Designing a minibinder against a Desulfobacterales protein

The target is a pyridoxamine 5'-phosphate oxidase N-terminal domain-containing protein from Desulfobacterales.

Target sequence: MFLISHQLKDFISQIKPAMVATADKTGRPNVSPKGSLRVLDEHHLLFADLRSPITTNNLKENPYLSMIGFDPATRTGWRIWGKAVEITDSGGLYDRLRDEYAAKGKVNYAIKVLVEKGMIF

Starting binder sequence: QGLSDEDLWEAFSGLAGAPEDPKSDPFFSAAYRLYKKIAERKAAGLPPMTEEELEAEAERIVAEIERERQ

Folding the sequences together gives this model.
Amino acid sequence: MFLISHQLKDFISQIKPAMVATADKTGRPNVSPKGSLRVLDEHHLLFADLRSPITTNNLKENPYLSMIGFDPATRTGWRIWGKAVEITDSGGLYDRLRDEYAAKGKVNYAIKVLVEKGMIF
Amino acid sequence: QGLSDEDLWEAFSGLAGAPEDPKSDPFFSAAYRLYKKIAERKAAGLPPMTEEELEAEAERIVAEIERERQ
Repeated sequence: MFLISHQLKDFISQIKPAMVATADKTGRPNVSPKGSLRVLDEHHLLFADLRSPITTNNLKENPYLSMIGFDPATRTGWRIWGKAVEITDSGGLYDRLRDEYAAKGKVNYAIKVLVEKGMIF
Repeated sequence: QGLSDEDLWEAFSGLAGAPEDPKSDPFFSAAYRLYKKIAERKAAGLPPMTEEELEAEAERIVAEIERERQ
């Protein structure tokens, strides 16, 4: 099981936005920027769906995703590969995201990601 | 000074786990175009795009890439 190192956590936390890649069952790609991405624990990430119905619909039928963060100024970044293990519109994780983003819009889903591979560059 | 387009692409495309041909990969192409726009706005002294603006720009870029592939 992949462990999110302290350094990778710092990179994910500091280098925003993340770009999230998903695909439907036929492989049709989608890219969505996410400013809400955060490390939830040593194995998981969490992000909110406010305006990305294609991303969420893709993950419901094909849970695999990848993400990239890149800082053009420092030429550094991070990559992860993983899968959505929770897509919820209720419960503690959802409620926290809803409350955090109340001024910005309706949170449709909280999405918890199990990280399978990750690296810094 | 800002990065040249070639320098920025080289830094981005050198990512660990990049596909064999990053320019033909829709995800890498879309992500690169988004990060380039973010960098260009910063170099021009413009405010950062909001999350809503970024999502709208992502939709335009993905549609553009899909048209180029057809």

Every structure and outcome here is a computed prediction, untested by experiment.

The first trial makes Y35V in the binder's second helix, and predicted affinity falls as a result. The tyrosine lies against target M19, G69 and F70 and hydrogen-bonds to the backbone of target P17, I68 and F70. Valine still meets M19 and F70 but makes none of those bonds, and probably fills the site less well. The starting design remains the running best.

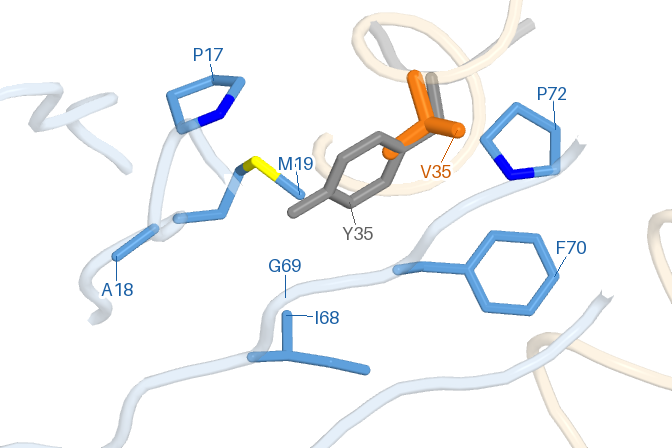
Y35V beside target M19, I68 and F70, with the old side chain gray, the new one orange and target residues blue. Only one of the repeated predictions is pictured each time, with dashes for its possible hydrogen bonds; the description keeps to bonds found in a majority of the models.

The F28H/A31T/Y35R/E51M form is predicted to grip the target far less tightly. It has no reliable placement, so its contacts cannot be read. In the running best, binder F28 rests against target R79, and binder A31 and Y35 against target M19. Putting arginine on that largely nonpolar methionine patch could be costly, though the four mutations cannot be separated.

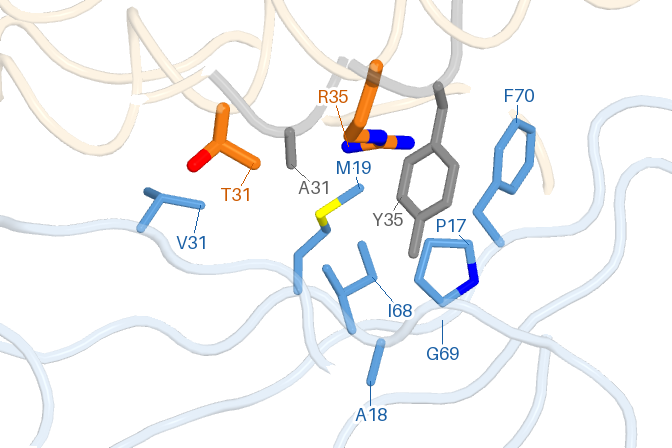
Y35R and A31T, laid onto the earlier pose, near target M19, V31 and F70.

With S13W/Y35A, the modelled hold is far looser, again without a dependable pose. Binder S13, in the first helix, has no lasting target contact to lose, whereas alanine at 35 removes the whole tyrosine ring. That loss is the likelier cause, but the bulky tryptophan may contribute.

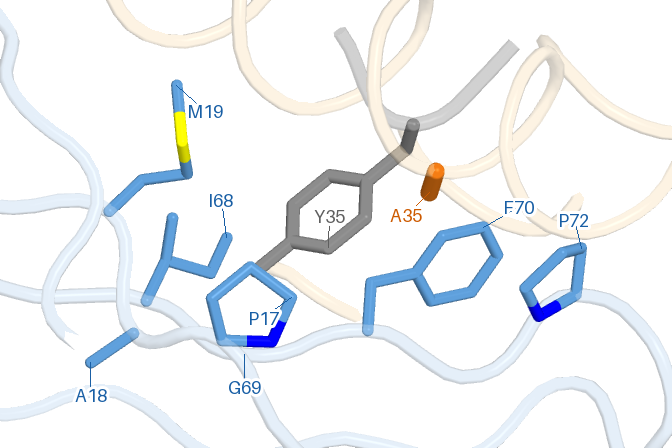
Y35A with target M19, I68, G69 and F70.

As a result of L8R/F28L/A31S/L34H, predicted affinity drops. Binder L8, in the first helix, covers target F70 and P72, while its arginine replacement lies against the like-charged target R75. Leucine at 28 only grazes target R79, though the new serine and histidine both keep contact with target M19. Thinner nonpolar packing plausibly explains the decline.

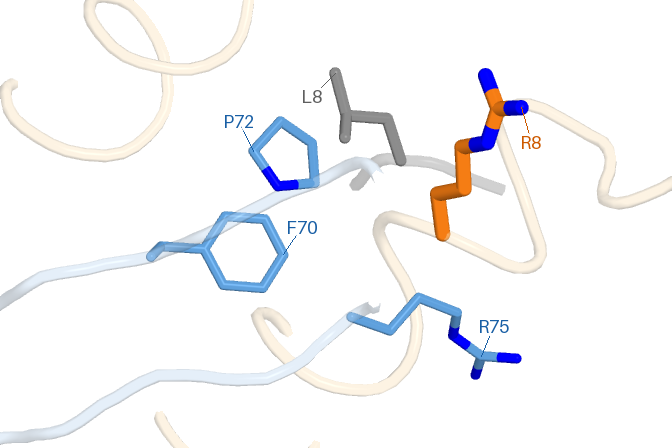
L8R with target F70, P72 and R75.

The E6D/G17R/P26V/Y35A binder is expected to grip far less tightly, and it cannot be placed with confidence. Beforehand, binder E6 has no steady partner, loop residue G17 only brushes the target, and binder P26 meets target P29. Losing the ring at 35 is once more a suspect, although not an isolated one.

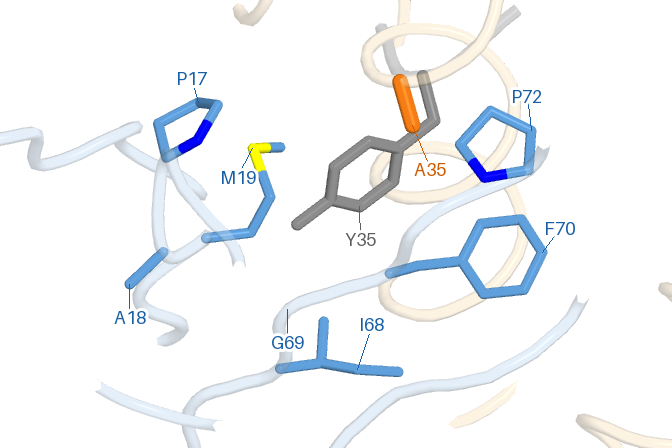
Y35A near target P17, M19 and F70.

The next change is A18V/E51I/E52N/L54F, and the computed hold is far looser. In the binder's third helix, L54 originally sits against target P17 and P33, and binder E52 against target R51. Phenylalanine might crowd the prolines, and replacing both glutamates removes negative charge near an arginine. With no trustworthy pose, these remain guesses.

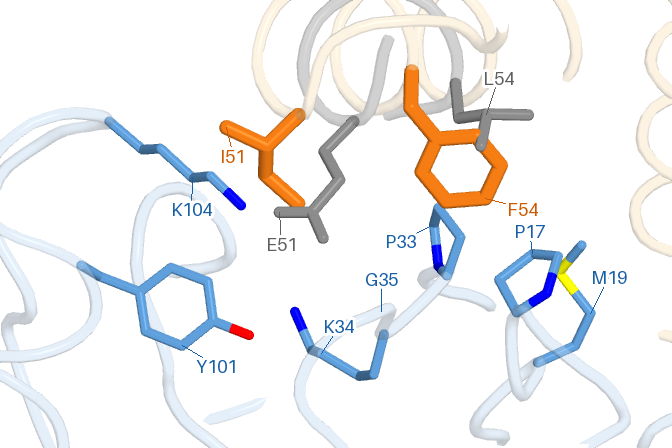
L54F and E51I with target P17, P33, K34 and G35.

E59Q, also in the third helix, brings a gain in predicted affinity. The glutamate has no steady target contact, but glutamine hydrogen-bonds to target N30. Its neutral amide has similar reach and can donate as well as accept a hydrogen bond, which may suit that asparagine better. E59Q is carried forward in the running best.

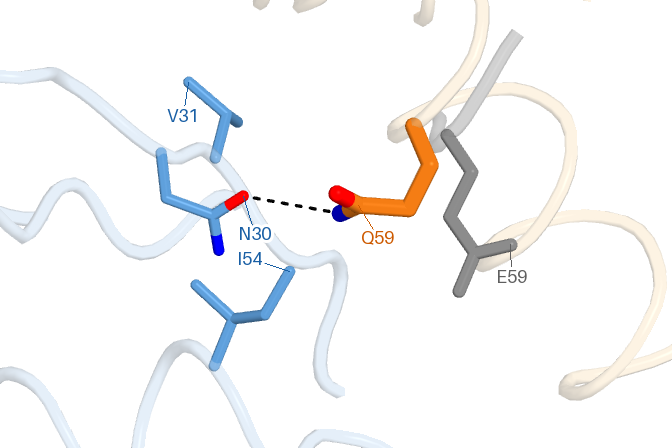
E59Q with target N30, V31 and I54.

The A11Q form grips less tightly in the prediction. Either side chain at this first-helix position contacts target F70 and R75, but the salt bridge between binder E52 and target R51 disappears elsewhere. The longer, polar glutamine may fit awkwardly enough to disturb how the binder sits.

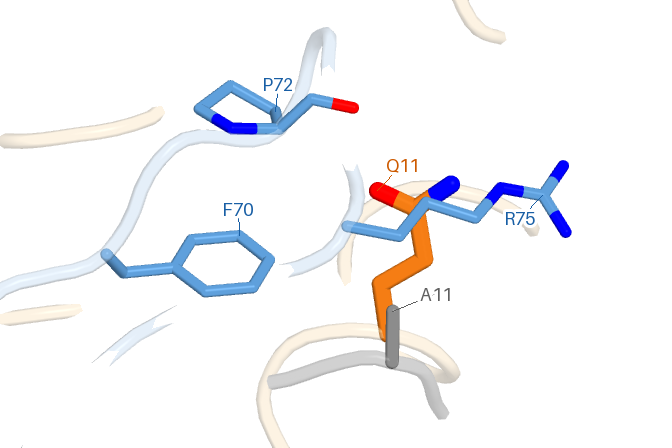
A11Q with target F70, P72 and R75.

With F27H in the second helix, the modelled hold is about the same. Histidine keeps the phenylalanine's contacts with target A21 and V31, adding target P29 and a hydrogen bond to the target T22 backbone. Meanwhile binder L15 leaves target I68, and binder E52 loses its salt bridge. Gains and losses appear to cancel, and the running best stays unchanged.

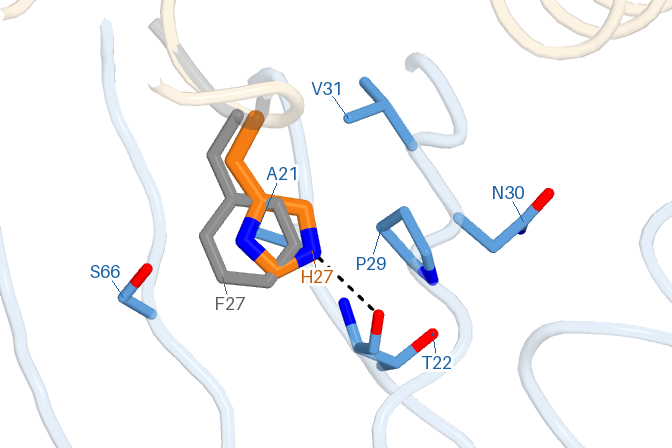
F27H with target A21, T22, P29 and V31.

As a result of F27H/S29L, predicted affinity rises. The binder shifts, setting its H27 against target P29, N30 and V31. Binder A11 trades target F70 and R75 for F121, and the backbones of binder A11 and G14 hydrogen-bond to target R79 and W81, respectively. Since F27H alone is neutral, S29L seems to tip the balance, presumably indirectly, as neither residue at 29 steadily touches the target. Both mutations join E59Q in the running best.

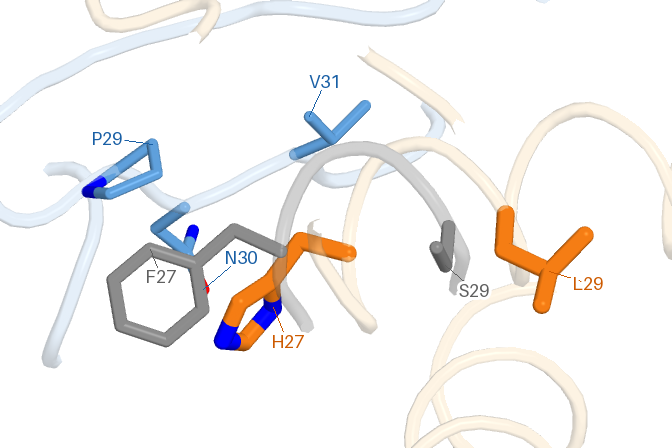
F27H and S29L near target P29, N30 and V31, with the old binder laid onto the new pose.

The D7E/L8F form is predicted to grip less tightly. In the first helix, glutamate at 7 reaches target R75 for a salt bridge that aspartate lacks, and phenylalanine at 8 keeps the leucine's contact with target F70. These contacts do not explain the decline.

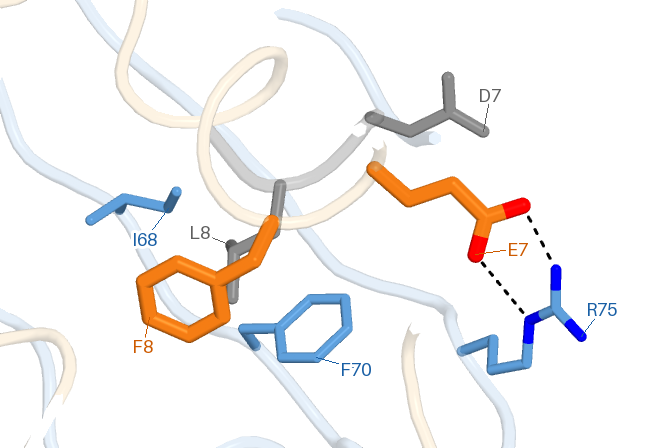
L8F and D7E with target I68, F70 and R75.

With D7E alone, the computed hold is far looser. Here the glutamate finds no steady partner. Binder A11 loses target F121, binder A16 loses target A21, and binder G14 gives up its bond to target W81. Why one extra methylene costs so much is unclear, but comparison with the previous trial suggests that L8F softens the damage.

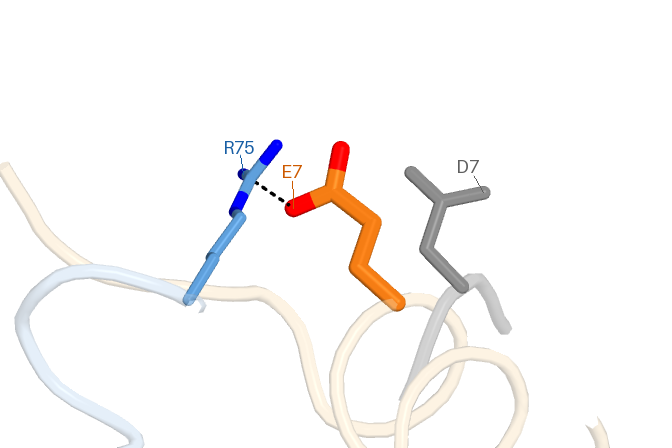
D7E near target R75, with the old binder laid onto the new pose.

G14Y/A16L/G17Y/A31I lowers predicted affinity. The binder repositions, with its Y17 meeting target M119 and its I31 adding target I68. However, binder positions 11, 14 and 16 lose their backbone hydrogen bonds to target R79, W81 and S66. Bulky replacements in the first helix and following loop may keep the main chain from approaching closely.

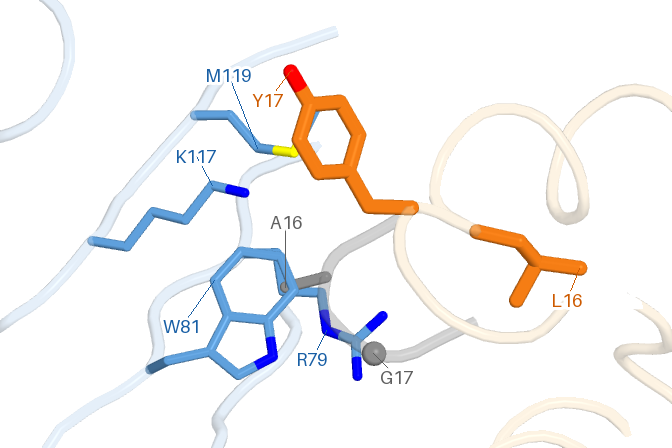
A16L and G17Y near target R79, W81 and M119, with the old binder laid onto the new pose.

The L8M/G14D/L34D/E51H form is expected to grip far less tightly, and no reliable pose emerges. In the running best, binder L34 covers target M19 and P33, a poor setting for a charged aspartate. Binder E51 hydrogen-bonds to the backbone of target G35 and S36, which histidine may not reproduce. The mutations at 8 and 14 also alter contacting residues, so the cause is unresolved.

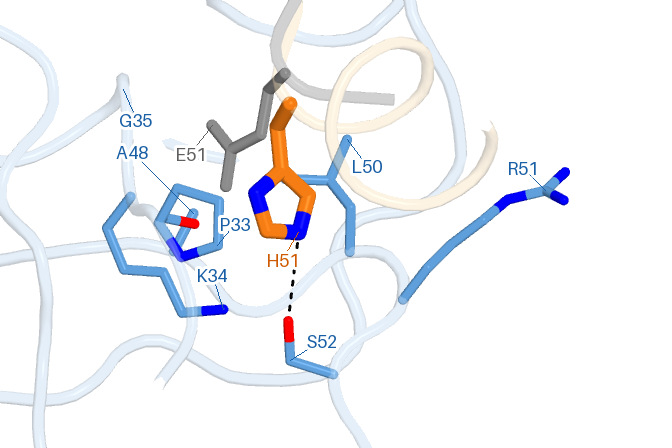
E51H with target P33, K34, G35 and R51.

With L8F/G17P/P19E/Y35F, the modelled hold is tighter. The pose shifts, binder F8 spans target F70 and P72, and binder P17 settles against target W81, while binder E19 only skims target K117. Without the hydroxyl, binder F35 loses its hydrogen bonds but lies against target M19, I68, G69 and F70. Broader nonpolar packing may outweigh the lost bonds, though no single mutation can take the credit. All four enter the running best.

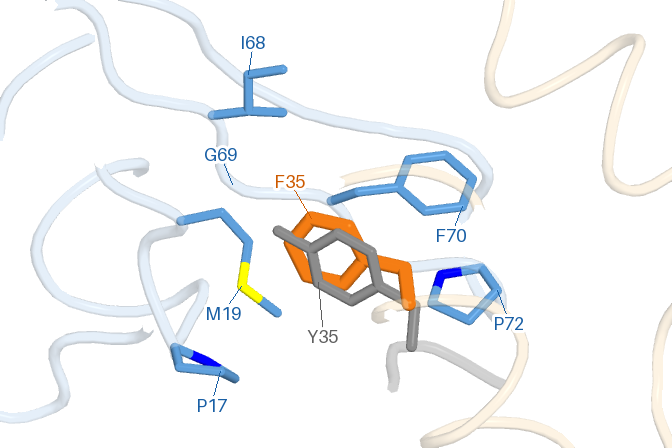
Y35F with target M19, I68, G69 and F70.

As a result of A11L/H27F/F35A/E55A, predicted affinity falls sharply. Binder L11 and F27 both reach more of the target than their predecessors. Yet alanine at 35 hardly reaches target F70, and alanine at 55 cannot keep the glutamate's hydrogen bond to target S32. The added packing apparently fails to offset these losses.

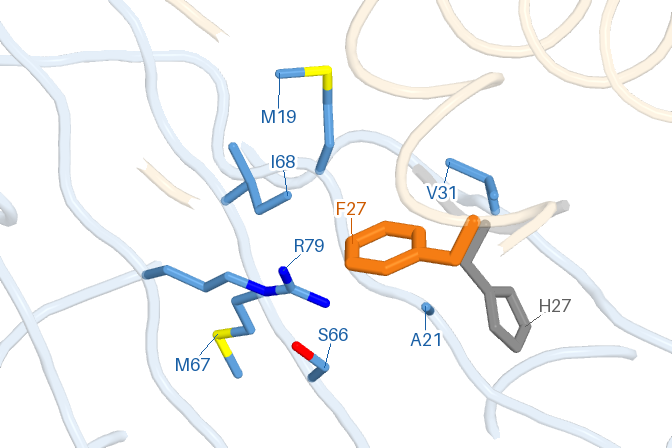
H27F with target M19, A21, V31 and I68.

The F8V/F12L form is predicted to grip far less tightly. Valine at 8 loses target P72 and scarcely meets target F70, while leucine at 12 keeps F70 but loses target I68. Binder L15 also leaves F70. Both replacements are hydrophobic, so the first helix seems to need size and shape as well as nonpolar character.

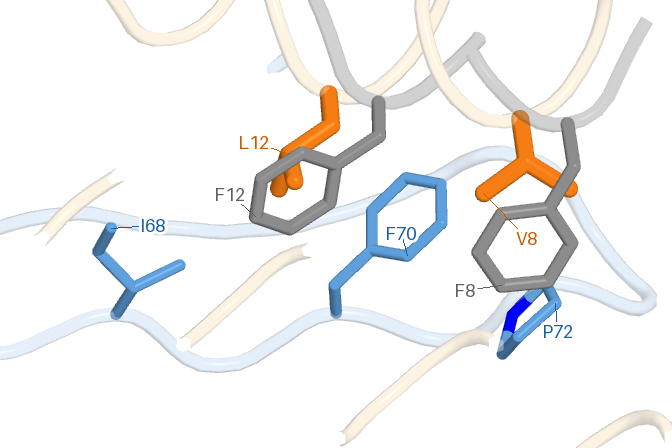
F12L and F8V with target I68, F70 and P72.

The best design overall carries L8F/G17P/P19E/F27H/S29L/Y35F/E59Q and is predicted to bind far better than the start, with a confidently modelled interface.

Final binder sequence: QGLSDEDFWEAFSGLAPAEEDPKSDPHFLAAYRLFKKIAERKAAGLPPMTEEELEAEAQRIVAEIERERQ

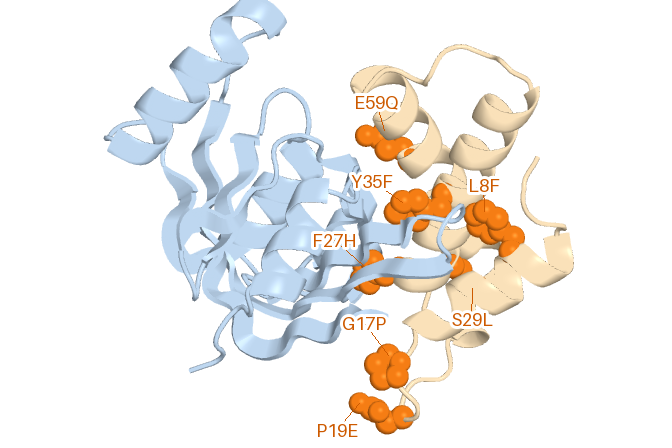
The whole final complex, with the target pale blue, the binder pale orange and side chains that differ from the start as orange spheres.

The predictions favor a binder that covers the target's nonpolar patch around M19, I68 and F70 with large hydrophobic side chains, here phenylalanines at binder positions 8, 12 and 35, supported by L15 and L34. Every variant lacking an aromatic ring at 35 fares worse, whereas the hydroxyl is dispensable in the best combination. Alanine is favored over glutamine at 11, and position 27 accepts phenylalanine or histidine against target V31.

Around that core, the favored design pairs binder P17 with target W81, binder E20 with target R79, binder E51 with the target G35 backbone and binder E55 with target S32. It also keeps binder Q59 and L29, each helpful when introduced although neither is among the final contacts. The predictions argue against D7E, against shrinking the core aromatics and, less certainly because those mutations come in groups, against charged side chains at binder positions 8, 34 and 35.